Reading a nanobody interface on TssJ

The surface this binder covers on TssJ, a type VI secretion system lipoprotein from Elioraea, has two neighbouring parts. One is largely helical and mixes hydrophobic side chains with acidic ones. The other is a patch formed by strands and an adjoining loop. The binder is a nanobody of 116 residues, and both chains are numbered sequentially, without an antibody numbering scheme.

Target sequence, which may be one domain of the protein: MTARREAAPGRRLVLASLGAALVAAAGQPPPPVVDLTVQIGPNVNPGVDGRPLPVAVKLYLLTAAGRFQAADVFALIEREAATLGAELIASEQIVFEPGQTRQITREADGRTRFLGAAVLFRDIDRAQWKSIAPVASTGVTRLRLTADRLESALNPA

Starting binder: QVQLVESGGGLVRTGGSLRLSCAASGSIRLILRMKWYRQAPGLQREWIATIRYNGSTDYASSVEGRFTGSRENEETVYLYLNNLEPEDTAVYYCEVFDGFSGKSYWGQGTQVTVSS

All structures here are computed, and every statement about binding is a prediction drawn from a modelled interface rather than a measurement.

At the start, the binder's CDR1 sets L30 against target L120, R122 and I124, and L32 against target V73 and I77. Y53 in CDR2 also meets the helical part, while F100 in CDR3 reaches the strands. Each variant is made from the best design so far, the current lead, and compared with it.

Introducing Y53→V/G99→A into the binder raises its predicted affinity. Y53 lies against target V73, F74, I124 and D125, whereas the smaller valine reaches only F74, which binder N54 now touches too. In CDR3, A99 retains the glycine's backbone hydrogen bond to target Q93. More contacts disappear than appear, so they do not explain the gain. Alanine may steady the loop, but neither substitution can be credited alone. Both enter the current lead.

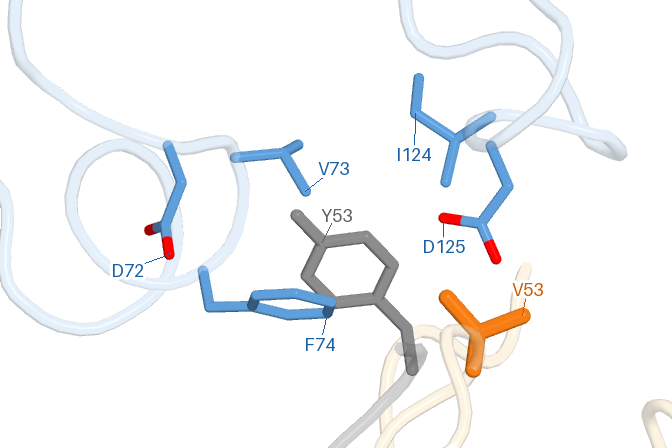
Y53→V beside target D72, V73, F74, I124 and D125, with the old side chain gray, the new one orange and target residues blue. Dashes in these pictures mark polar contacts in a single prediction; a bond that most other predictions lack is treated as absent in the text.

Swapping in R33→S is expected to make a stronger binder. This CDR1 arginine packs against target E78 and forms a salt bridge with it, and serine replaces both with a hydrogen bond. An exposed salt bridge can be worth little once a long side chain has been immobilized and stripped of water, so the short donor may serve E78 more cheaply. S33 is carried forward.

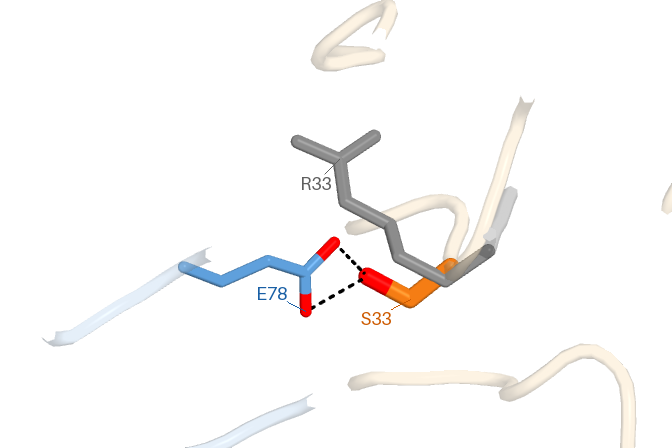
R33→S beside target E78.

V53→Y/A99→I makes the binder bind far worse in the prediction. The valine's contact with target F74 and the alanine's hydrogen bond to target Q93 have no counterparts to inspect, because the variant cannot be placed reliably. Tyrosine has already fitted at 53 in the starting design, which casts suspicion on the branched isoleucine.

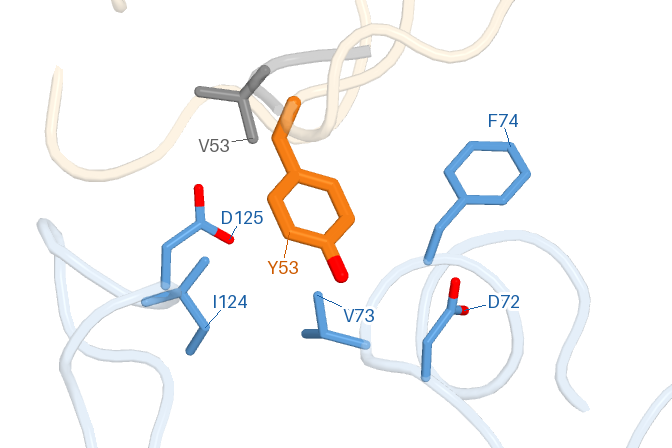
V53→Y beside target D72, V73, F74, I124 and D125.

Applied to the current lead, F100→Q strongly disfavors modelled binding. The phenylalanine ring rests on target P54, V55, A56 and V95, and its backbone hydrogen bonds to target Q93. Glutamine only grazes these residues. A polar amide is probably a poor cover for so nonpolar a patch.

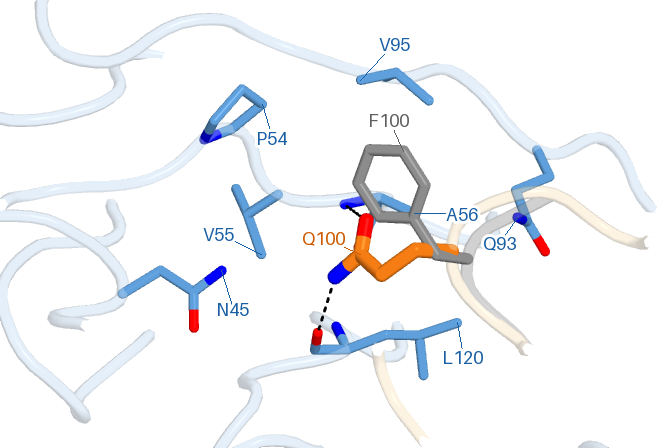
F100→Q among target N45, P54, V55, A56, Q93, V95 and L120.

The binder with L32→Y/F100→I should bind about as avidly as the current lead, by prediction. L32 touches target F74 and I77, while tyrosine spreads over V73, F74, L120 and I124 and hydrogen bonds to the backbone of target F121. I100 keeps the bond to target Q93 but gives up the ring's packing, and binder K35 gains a salt bridge with target E78. Gains at one end may offset losses at the other. The lead is unchanged.

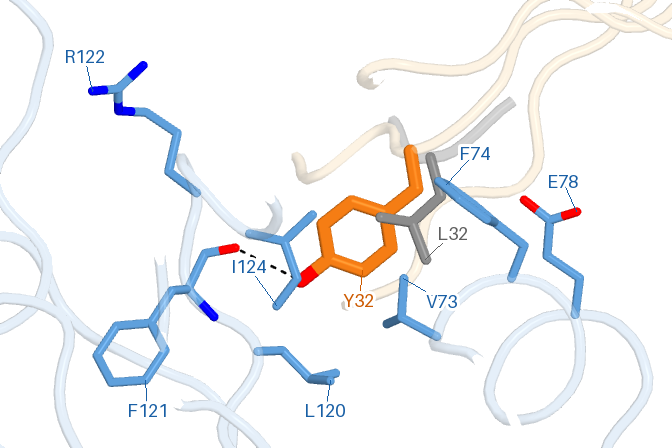
L32→Y among target V73, F74, E78, L120, F121, R122 and I124.

L30→S/F100→D seems to diminish computed affinity sharply. No dependable binding arrangement emerges. The variant removes both the leucine that leans on target L120 and R122 and the ring that covers the strand patch. Putting a charge on that patch is probably costly, as the glutamine result suggests, though the serine's share is unknown.

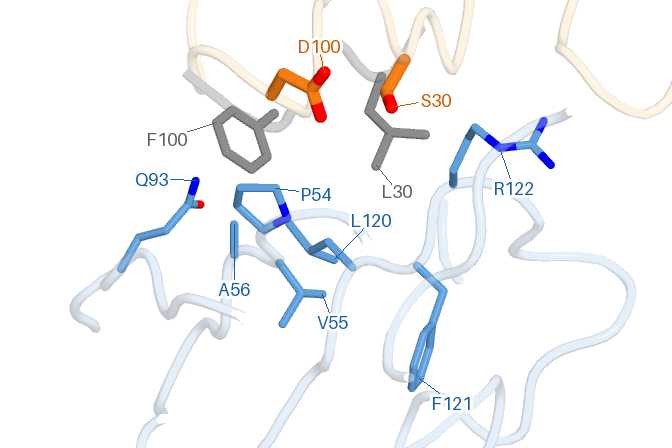
L30→S/F100→D laid onto the earlier design's pose, with target P54, V55, A56, Q93, L120, F121 and R122.

Introducing V53→Y alone keeps predicted affinity about where it is. Valine touches only target F74, while tyrosine adds V73 and D125 and a hydrogen bond to D72. Nearby, binder S33 gains target F74, N54 loses it, and L30 trades target R122 for I124. The lead keeps valine. Since tyrosine is harmless by itself, the earlier collapse with V53→Y/A99→I points to I99, alone or in that pairing.

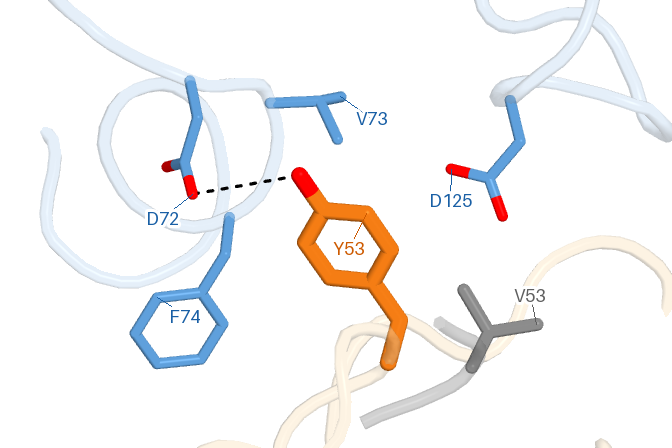
V53→Y beside target D72, V73, F74 and D125.

Swapping in L32→I leaves a much weaker binder in the model. Isoleucine keeps the leucine's contacts with target F74 and I77 and even adds E78, so the contacts do not account for the drop. Branching next to the backbone may strain CDR1. Equal size and similar hydrophobicity do not make two residues interchangeable.

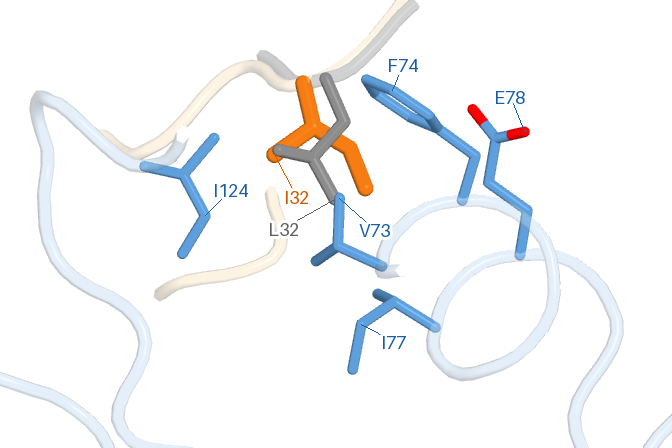
L32→I among target V73, F74, I77, E78 and I124.

L32→W/V53→T/F97→K is predicted to make binding far worse. The model finds no convincing placement. In the lead, L32 and V53 both meet target F74, and F97 in CDR3 skims target I77 and E78. Extra bulk, a hydroxyl and a charge arrive together around this hydrophobic stretch, and their effects cannot be separated.

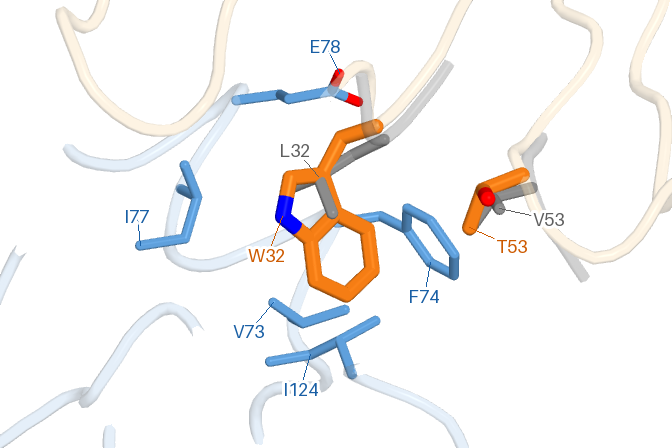
L32→W/V53→T laid onto the earlier design's pose, with target V73, F74, I77, E78 and I124.

Applied to the current lead, F97→M/A99→Y disfavors predicted binding. Methionine loses the phenylalanine's light touch on target I77 and E78. Y99 packs on those same residues and preserves the backbone bond to target Q93. A large residue can thus be accommodated at 99, but its added contacts bring no net benefit here, and either substitution could cause the decline.

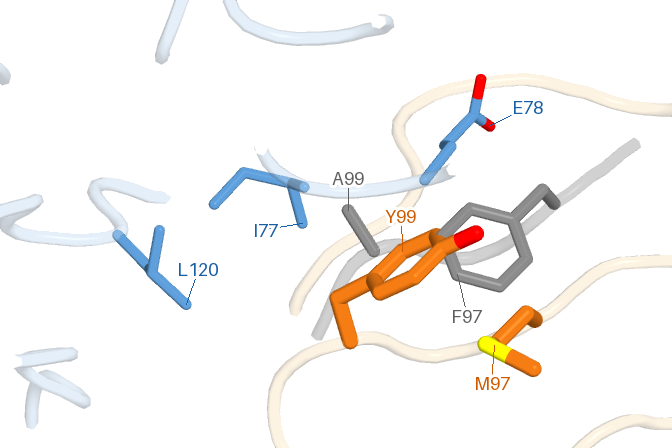
F97→M/A99→Y with target I77, E78 and L120.

The binder with R29→H/D58→E is expected to bind about as avidly as the current lead. In CDR1, R29 brushes target P54 and histidine brushes target R122 instead. Neither acid at 58, in CDR2, makes a lasting contact. Little changes at the interface, and neither substitution is kept.

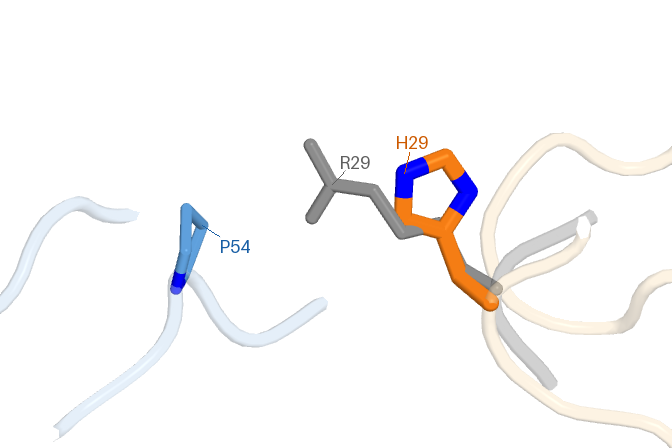
R29→H near target P54.

F97→Q/F100→M seems to leave modelled affinity intact. Glutamine drops the faint contacts at 97, and binder R52 gains a salt bridge with target E78. Methionine reproduces the ring's packing on target P54, V55, A56 and V95, along with the backbone bond to Q93. This suggests that position 100 needs hydrophobic reach more than aromaticity. The lead stays as it is.

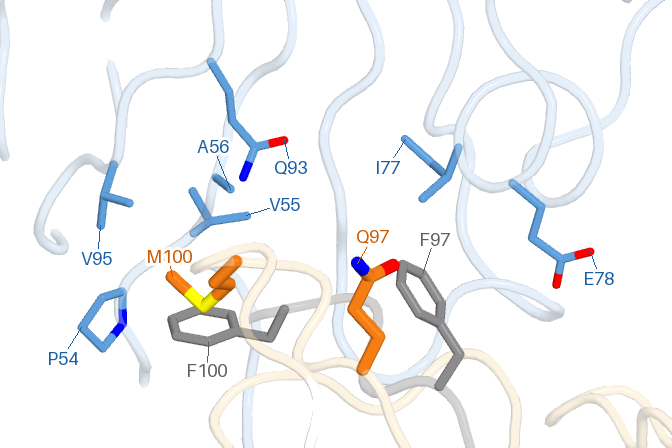
F97→Q/F100→M with target P54, V55, A56, I77, E78, Q93 and V95.

Introducing V53→Y/F97→L raises predicted affinity. Tyrosine extends the valine's contact with target F74 to V73, I124 and D125, and leucine packs against target E78, which phenylalanine only skims. Binder L30 gains target I124, S33 takes over from N54 on target F74, and K35 forms a salt bridge with target E78. V53→Y alone is neutral, so the gain probably comes from L97 or from the pair together. Both join the lead.

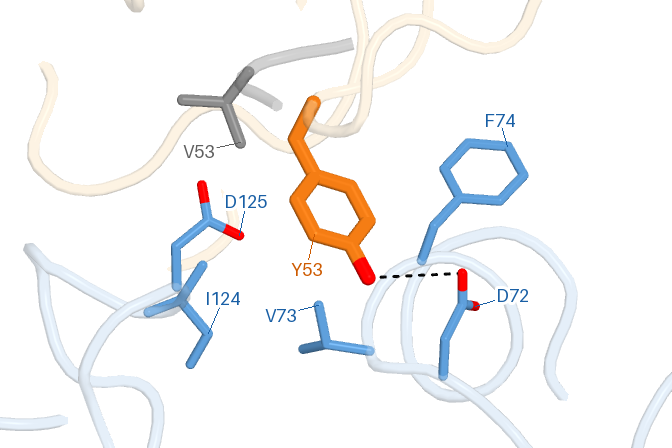
V53→Y against target D72, V73, F74, I124 and D125.

Swapping in L32→Y/Y53→W/A99→Y gives a much weaker predicted binder. The binder shifts on the target. Position 32 loses its hold on target V73, F74 and I77. W53 keeps target F74 but leaves V73, I124 and D125 for I77, R122 and a hydrogen bond to the F121 backbone. Y99 touches target I77 and still bonds to Q93, while binder L30 comes away from target L120 and I124. Tyrosine fitted at 32 in another setting, so the enlarged side chains may be crowding one another.

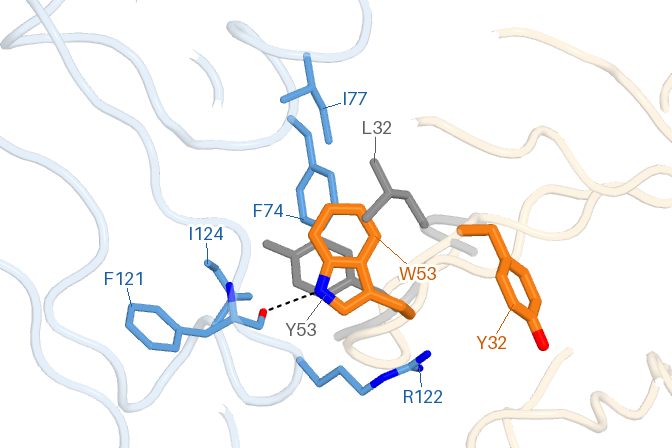
L32→Y/Y53→W with the old binder laid onto the new pose, beside target F74, I77, F121, R122 and I124.

R29→Y/S56→A/G102→A makes the binder bind better in the prediction. R29 grazes target L53, P54 and R122, and tyrosine grazes only R122. Position 56 in CDR2 stays clear of the target, A102 in CDR3 newly brushes target Q93, and binder I28 settles against target P54. Removing a positive charge near R122 or stiffening CDR3 might help, but these small contact changes do not identify a cause. All three substitutions are kept.

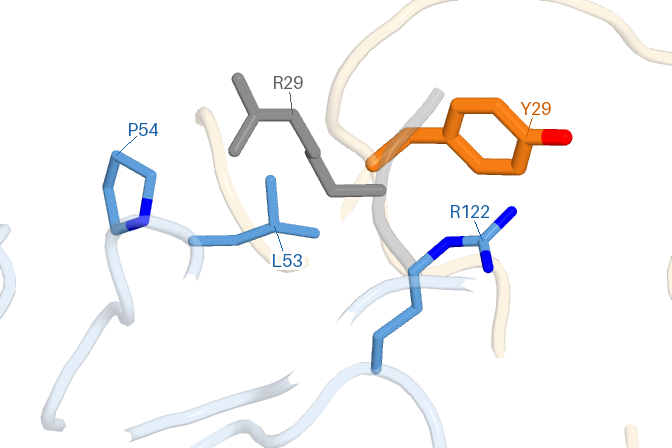
R29→Y near target L53, P54 and R122.

This variant is the best design overall, with a confidently modelled interface and far better predicted binding than the start. It carries R29→Y, R33→S, S56→A, F97→L, G99→A and G102→A, with position 53 back at tyrosine.

Final binder: QVQLVESGGGLVRTGGSLRLSCAASGSIYLILSMKWYRQAPGLQREWIATIRYNGATDYASSVEGRFTGSRENEETVYLYLNNLEPEDTAVYYCEVLDAFSAKSYWGQGTQVTVSS

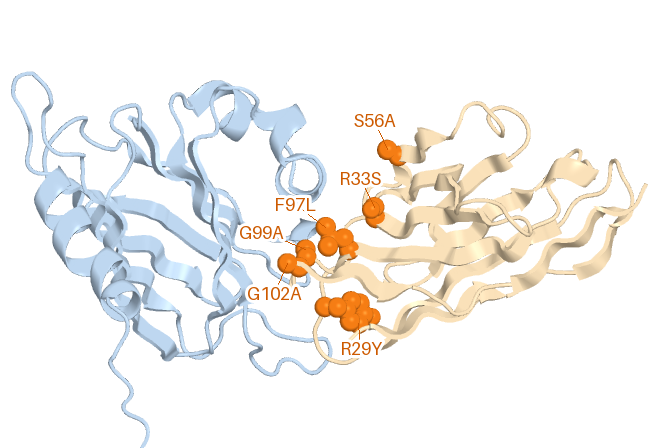
The final complex, with the target pale blue, the binder pale orange and side chains that differ from the start as orange spheres.

The predictions favor hydrophobic cover on both parts of this surface. On the strand side, binder position 100 suits phenylalanine, and apparently methionine, over target P54, V55 and V95, with the backbones of 99 and 100 hydrogen bonding to target Q93. On the helical side, they favor binder L32 against target V73, F74 and I77, beside L30 on target L120 and R122. Position 53 accepts valine or tyrosine at target F74, with tyrosine in the best design. Target E78 is well served by a short serine at 33, accompanied by the binder's L97 and K35, and alanine is the best-supported choice at 99.

The predictions argue against glutamine at 100 and isoleucine at 32. With less certainty, because these were tested only in combination, they also argue against aspartate at 100, isoleucine at 99 and several large aromatics added at once.